# Tuning a minibinder against a Flavobacterium alpha/beta fold protein

A histidine sits in a loop of this target's binding site, alongside hydrophobic side chains from nearby helices and strands. The target is a chlorophyllase/cutinase-like alpha/beta fold protein from Flavobacterium, possibly just one domain of it, and the binder is an 87-residue minibinder.

Target sequence: MKKAFVIWFLGCFTLFAQPFQIGRTTLNLFDASRNRTIATEVFYPADTNGTDVPITVSSSQTFPLLSFGHGFVMTFEAYQNFWEELVPQGYIMAFPKTEGSFSPSHTNFAKDLAFVIEAMNGLNNQSNSLFFSRVSSKNAVMGHSMGGWLCFTGETIFYSN

Starting binder: MFLLRIRVDARGRVRSVEVFGSRLPVEVRHARVRRGDDGFLVARVEIRDPDGELLADLVADVLVDPDDPGADAEFFIIVDDADLRRR

All structures and binding outcomes here are computed rather than measured.

At the start, binder D80 hydrogen-bonds to that histidine, target H144. Binder M1, L3, F76 and I78 cover a hydrophobic patch around target F82, L86 and M142, while binder R5 and E74 hydrogen-bond to target Y91. Substitutions are always in the binder, and each design is built on and compared with the running best, initially the starting sequence.

## Design 1

Predicted affinity after R5H+F20S+D80K+D83F is sharply reduced. No reliable pose emerges. Previously, binder R5 hydrogen-bonds to target Q89 and Y91, F20 rests on target E85, and D80 bonds to target H144. Shorter side chains at 5 and 20 and reversed charge at 80 could each hurt.

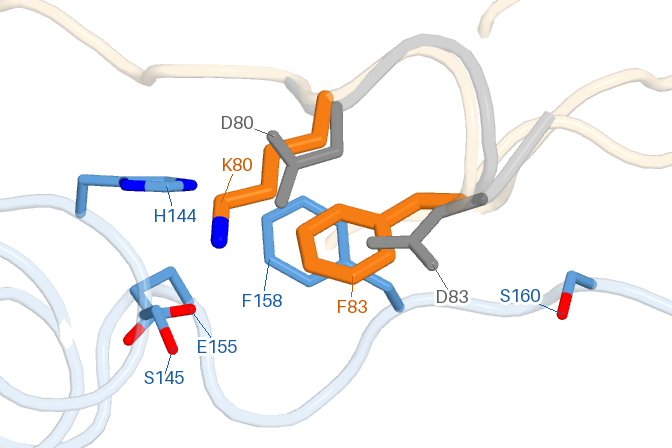
D83F and D80K laid onto the earlier pose near target H144, S145 and F158, with old side chains gray, new ones orange and target residues blue. Throughout, dashed lines are the polar contacts of just the one model drawn; the text goes by what most predictions agree on, which may be fewer bonds.

## Design 2

V42I+L63R leaves the modelled interaction essentially undisturbed. Binder position 42 makes no steady contact either way. On strand 6, L63 only grazes target N139 and A140, whereas R63 reaches target Y159 in a shifted pose. Neither substitution is kept.

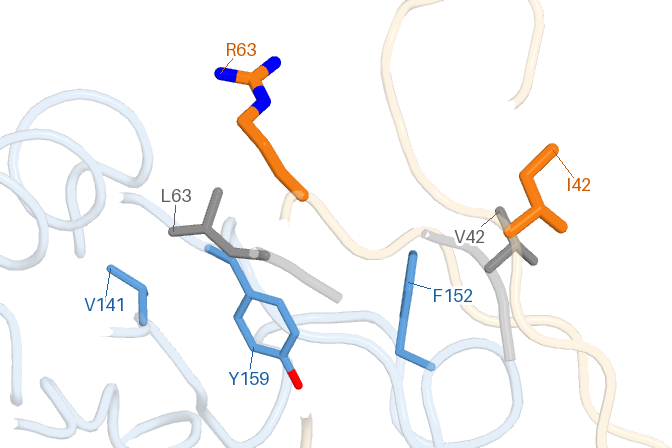
L63R and V42I with target V141, F152 and Y159.

## Design 3

The predicted binding verdict for L55Y+D80L+D83Y+R85S is much worse. The binder has no dependable placement. Of these positions, only D80 has a steady contact beforehand, and leucine cannot reproduce its hydrogen bond to target H144. That makes D80L a suspect, though it is not isolated.

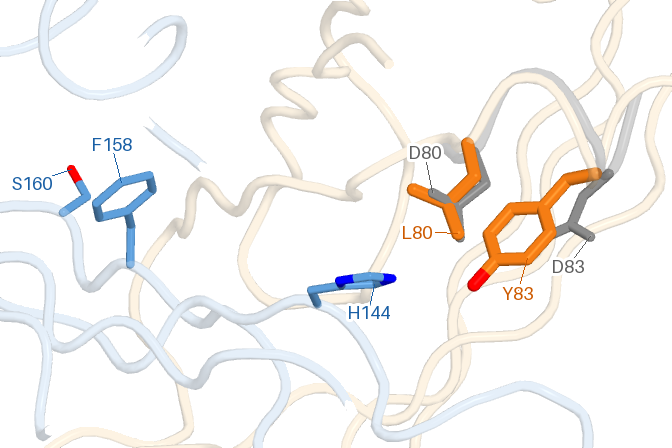
D83Y and D80L with target H144, F158 and S160.

## Design 4

G36E+D61P+D65F+D67L is predicted to stabilize binding. The pose shifts and binder strand 6 engages. F65 packs against target I117 and N139, where aspartate only brushed S137 and K138. P61 adds target C151 to the existing F152 contact, while E36 and L67 make no steady contact.

Backbone hydrogen bonds now join binder F65 to target N139 and binder L63 to target V141, as in strand pairing. Removing two carboxylates from a largely hydrophobic surface plausibly helps the strand settle. All four substitutions enter the running best.

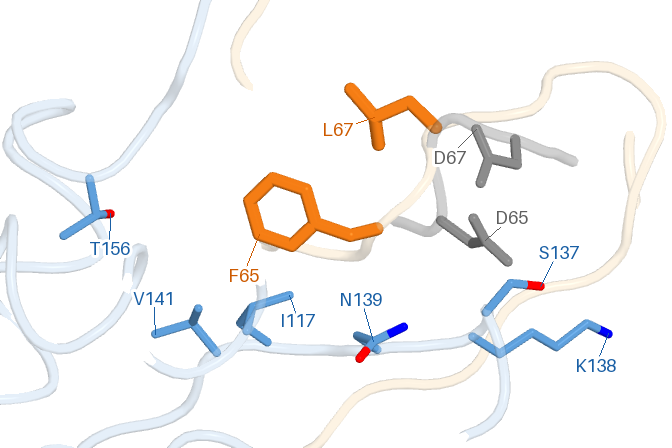
D65F and D67L with target I117, K138, N139 and V141.

## Design 5

Computed affinity after G21V+R35E drops steeply. No convincing complex forms, yet neither original residue steadily touches the target, so contacts don't explain it. The binder's loop may need glycine's flexibility at 21, but that is a guess.

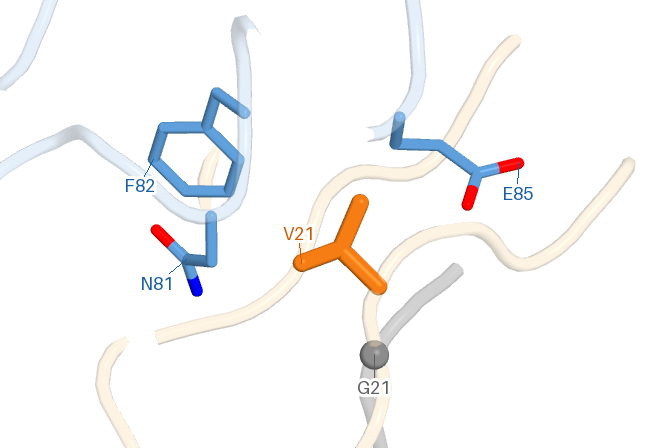
G21V with target N81, F82 and E85.

## Design 6

With F2E+P61F+L63V+F65T, the predicted interaction is badly undermined. The pose moves, and binder T65 barely reaches target I117 and N139, losing the backbone bond. F61 keeps proline's partners, V63 still bonds to target V141, and E2 gives up a faint contact with target F82. Threonine is probably too small to replace the ring at 65.

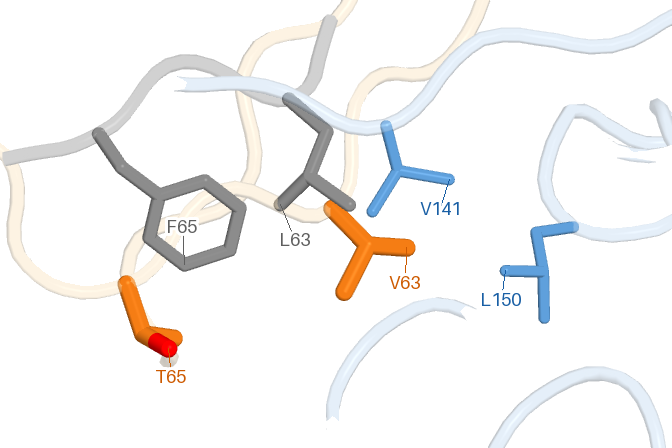
L63V and F65T with target V141 and L150, the old binder laid onto the new pose.

## Design 7

Binding is predicted to worsen greatly with F2L+P61S. Binder S61 leaves target C151 and F152 and only skims E155 and I157. As the pose shifts, binder L63 loses its bond and packing with target V141. Since F2 hardly touches the target, losing proline's nonpolar, rigid ring seems the likelier cause.

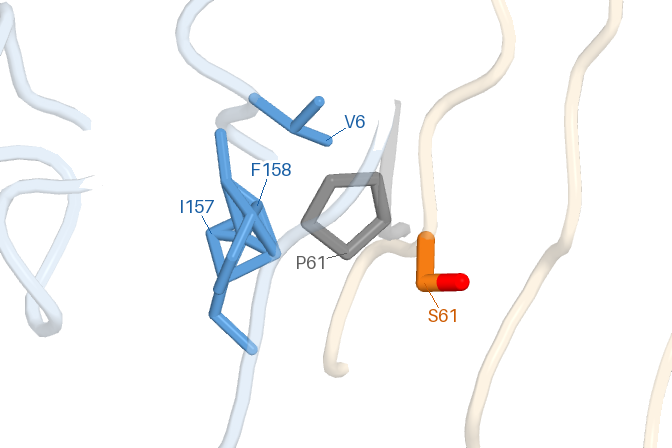
P61S with target V6, I157 and F158, the old binder laid onto the new pose.

## Design 8

H30N+L63R+L67D comes out as stabilizing in the prediction. Binder R63 keeps the backbone bond to target V141 but packs on F152 instead, which arginine's long aliphatic stem can do. Positions 30 and 67 make no steady contact before or after.

L63R is also in the neutral design 2, so any benefit may depend on the newly paired strand or on its companions here. This becomes the running best, with 67 back to aspartate.

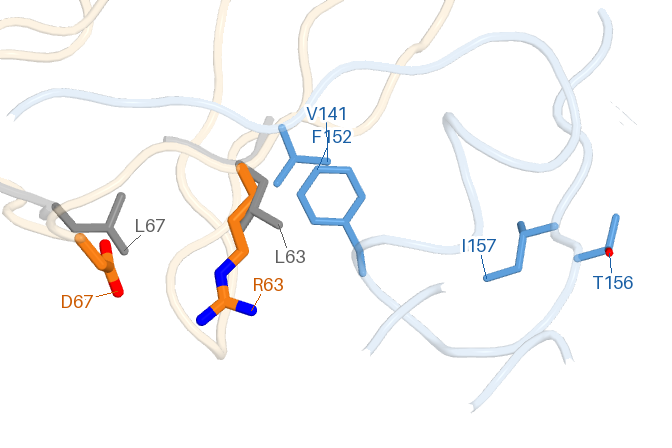
L63R and L67D with target V141, F152 and I157.

## Design 9

Expected affinity after L3F+R7K+F65R is far lower. Binder R65 abandons target I117 and N139 for I157, and the shifted pose also breaks the R63 bond to target V141. F3 adds target E85 to leucine's contacts, while K7 loses a faint touch on target Y91. A charged side chain appears ill-suited to phenylalanine's spot.

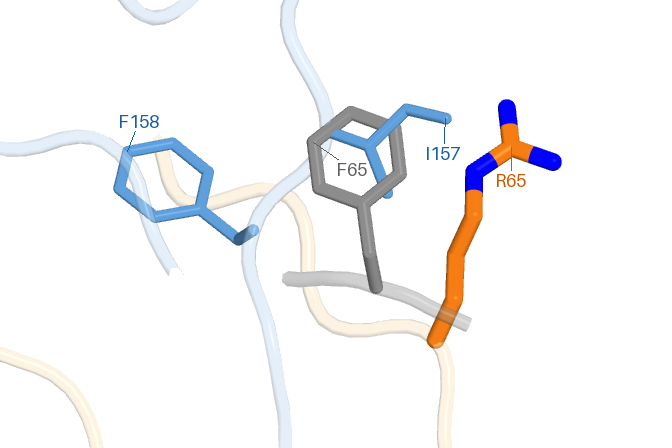
F65R with target I157 and F158, the old binder laid onto the new pose.

## Design 10

F40Y+P61E+V64L+F65H severely undermines the modelled interaction. The pose shifts and all four binder positions loosen. Y40 leaves target F152, E61 trades packing on target W149 and F152 for glancing contacts, L64 loses valine's light touch, and H65 merely grazes target N139. Added polarity against hydrophobic surface is a reasonable explanation.

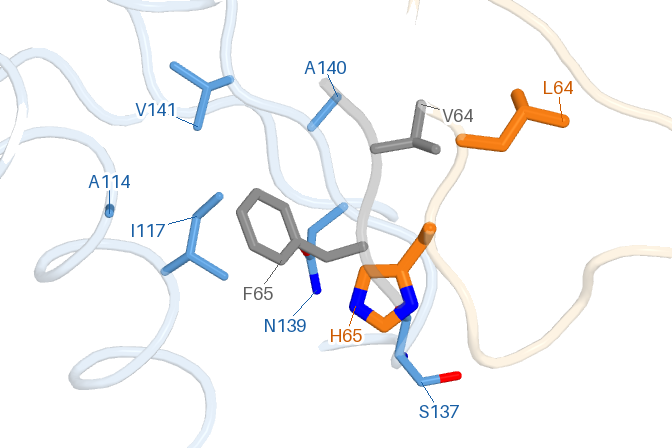
F65H and V64L with target A114, I117, N139 and V141.

## Design 11

The computed verdict on M1L+R5L+R44E+E74R is a large loss of binding. The pose becomes uncertain. In the running best, binder M1 lies against target Y79, F82 and H144, and R44 has no steady contact. Leucine at 5 cannot make side-chain hydrogen bonds, and 74 reverses charge, so both polar links to target Y91 are at risk.

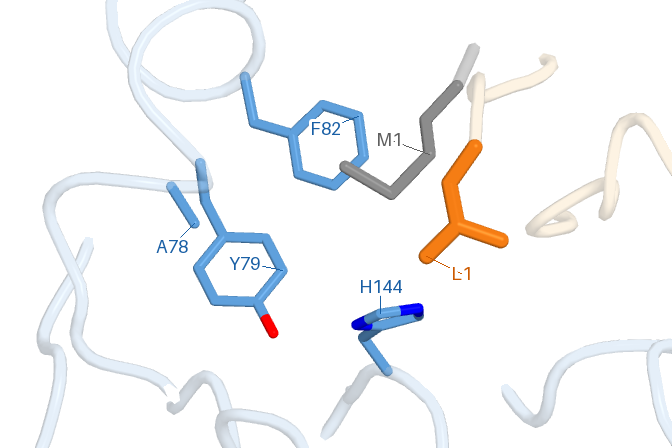
M1L with target Y79, F82 and H144.

## Design 12

F20Y+F40V+R44T+D80Q is predicted to be strongly destabilizing. No trustworthy pose is found. The substitutions disturb binder residues that contact target E85 (F20), F152 (F40) and H144 (D80). Glutamine can still hydrogen-bond, but it is longer than aspartate and uncharged, which may matter.

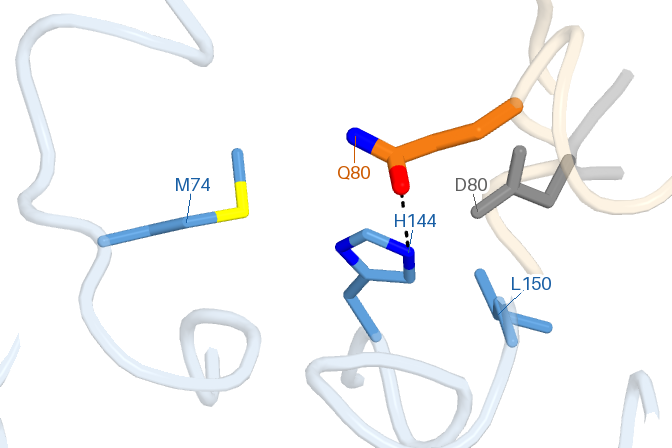
D80Q with target M74, H144 and L150.

## Design 13

Predicted affinity after P61D+R63L+P66L is greatly reduced. In a shifted pose, binder D61 keeps target F152 but loses W149, L63 moves to target I157 without the V141 bond, and L66 leaves target K138. Leucine at 63 makes that bond in design 4, so the loss of one or both prolines is the more likely culprit.

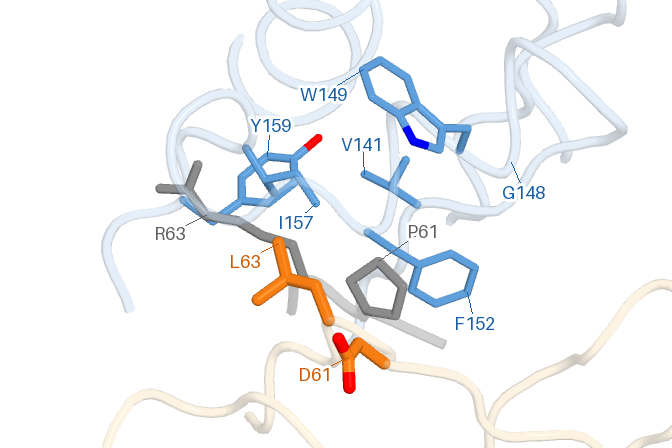
R63L and P61D with target V141, W149, F152 and I157.

## Design 14

Because of F2Y+F65N, the predicted interaction weakens drastically. Binder Y2 brushes target F82 just as phenylalanine does, but N65 has no steady contact. Binder R63 exchanges its backbone bond for a salt bridge to target E155 as the pose moves. This is the clearest hint that hydrophobic bulk at 65 holds the strand in place.

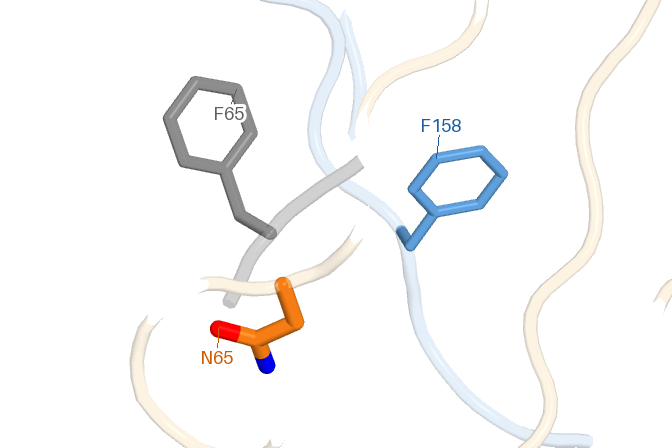
F65N with target F158, the old binder laid onto the new pose.

## Design 15

Modelled binding with D72A+E74N+D80Y+R85M is much worse. The complex has no reliable arrangement. Beforehand, binder D72 lightly touches target K138, E74 bonds to target Y91 and D80 to target H144. All three carboxylates go at once, so their contributions cannot be separated.

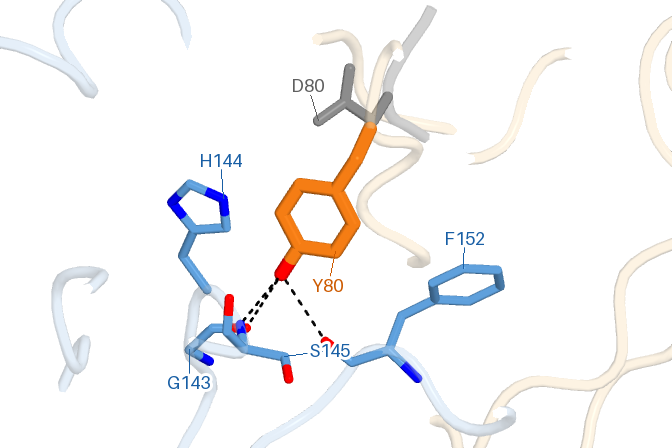
D80Y with target G143, H144 and F152.

## Design 16

M1F+R63Q+D72N is computed to be heavily destabilizing. Binder F1 keeps methionine's partners and adds target M74, while N72 still only grazes target K138. However, the pose shifts, Q63 loses the bond to target V141, and F65 loses its target I117 packing and N139 bond. Either extra bulk at 1 or the shorter side chain at 63 could unseat the strand.

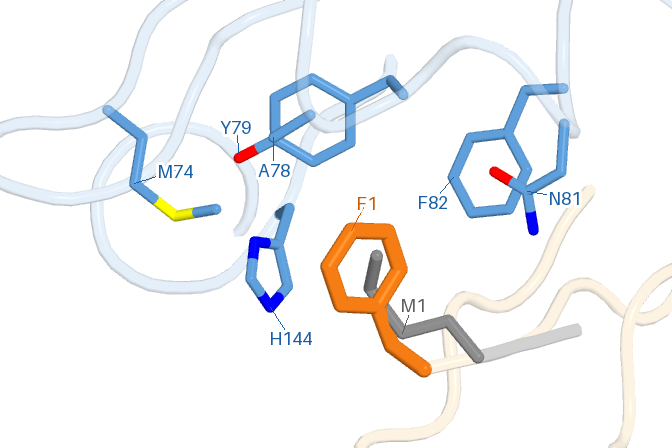
M1F with target M74, Y79, F82 and H144.

## Design 17

Affinity after L3V+R44Y+P66A+F75W is predicted to fall sharply. No well-defined pose remains to inspect. Valine may be too short for binder L3's contacts with target F82 and L86. Alternatively, alanine may loosen P66's spot on target K138, or tryptophan may crowd position 75, next to target A140.

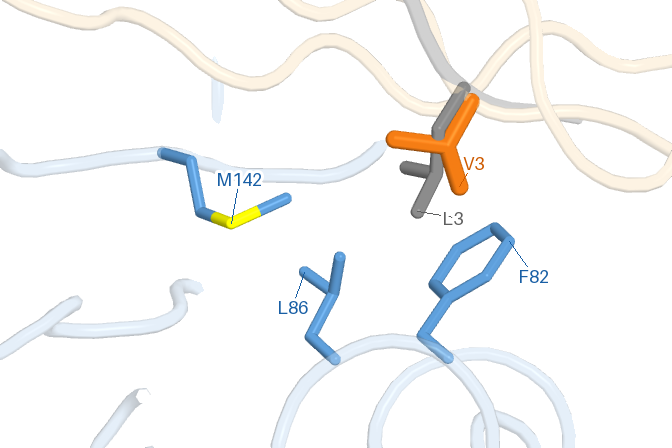
L3V laid onto the earlier pose, with target F82, L86 and M142.

## Design 18

P66Q+A71D reinforces the predicted interaction. Binder Q66 packs on target K138 as proline did. In the loop, where A71 had no steady contact, D71 forms a salt bridge with that lysine, and binder F65 gains packing on target V141. The charge pair is the natural explanation, although it is not tested alone. Both substitutions are kept.

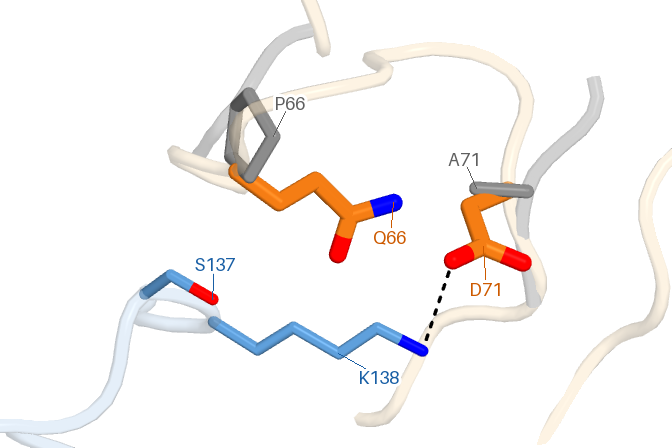
P66Q and A71D with target S137 and K138.

## What the predictions favor

Design 18 is the overall best, with a confidently modelled interface and far better predicted binding than the start. It carries H30N+G36E+D61P+L63R+D65F+P66Q+A71D.

Final binder: MFLLRIRVDARGRVRSVEVFGSRLPVEVRNARVRREDDGFLVARVEIRDPDGELLADLVAPVRVFQDDPGDDAEFFIIVDDADLRRR

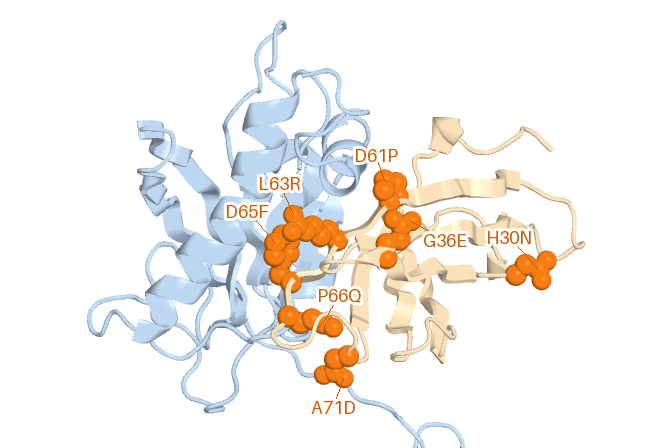
The final complex, with the target pale blue, the binder pale orange and side chains that differ from the start as orange spheres.

Substitutions always come in groups here, so preferences at single positions are inferences. The predictions favor a binder strand whose backbone pairs with target N139 and V141. That strand seems to need a large hydrophobic side chain at 65, with phenylalanine covering target A114, I117 and V141. Proline suits 61, against target W149 and F152, and binder F40 and V42 also pack on F152. Arginine or leucine at 63 can supply the backbone bond.

The patch around target F82, L86 and M142 is best served by the original nonpolar binder residues M1, L3, F76 and I78. Around it, the models favor matched polar partners: binder R5 for target Q89 and Y91, E74 for Y91, D80 for H144, and an acidic D71 for K138.

Avoid polar or charged residues at binder 65, and be wary of replacing P61 or D80. Every design that replaces F65, P61 or D80 is predicted to bind far worse, and none lacking D80 finds a reliable pose.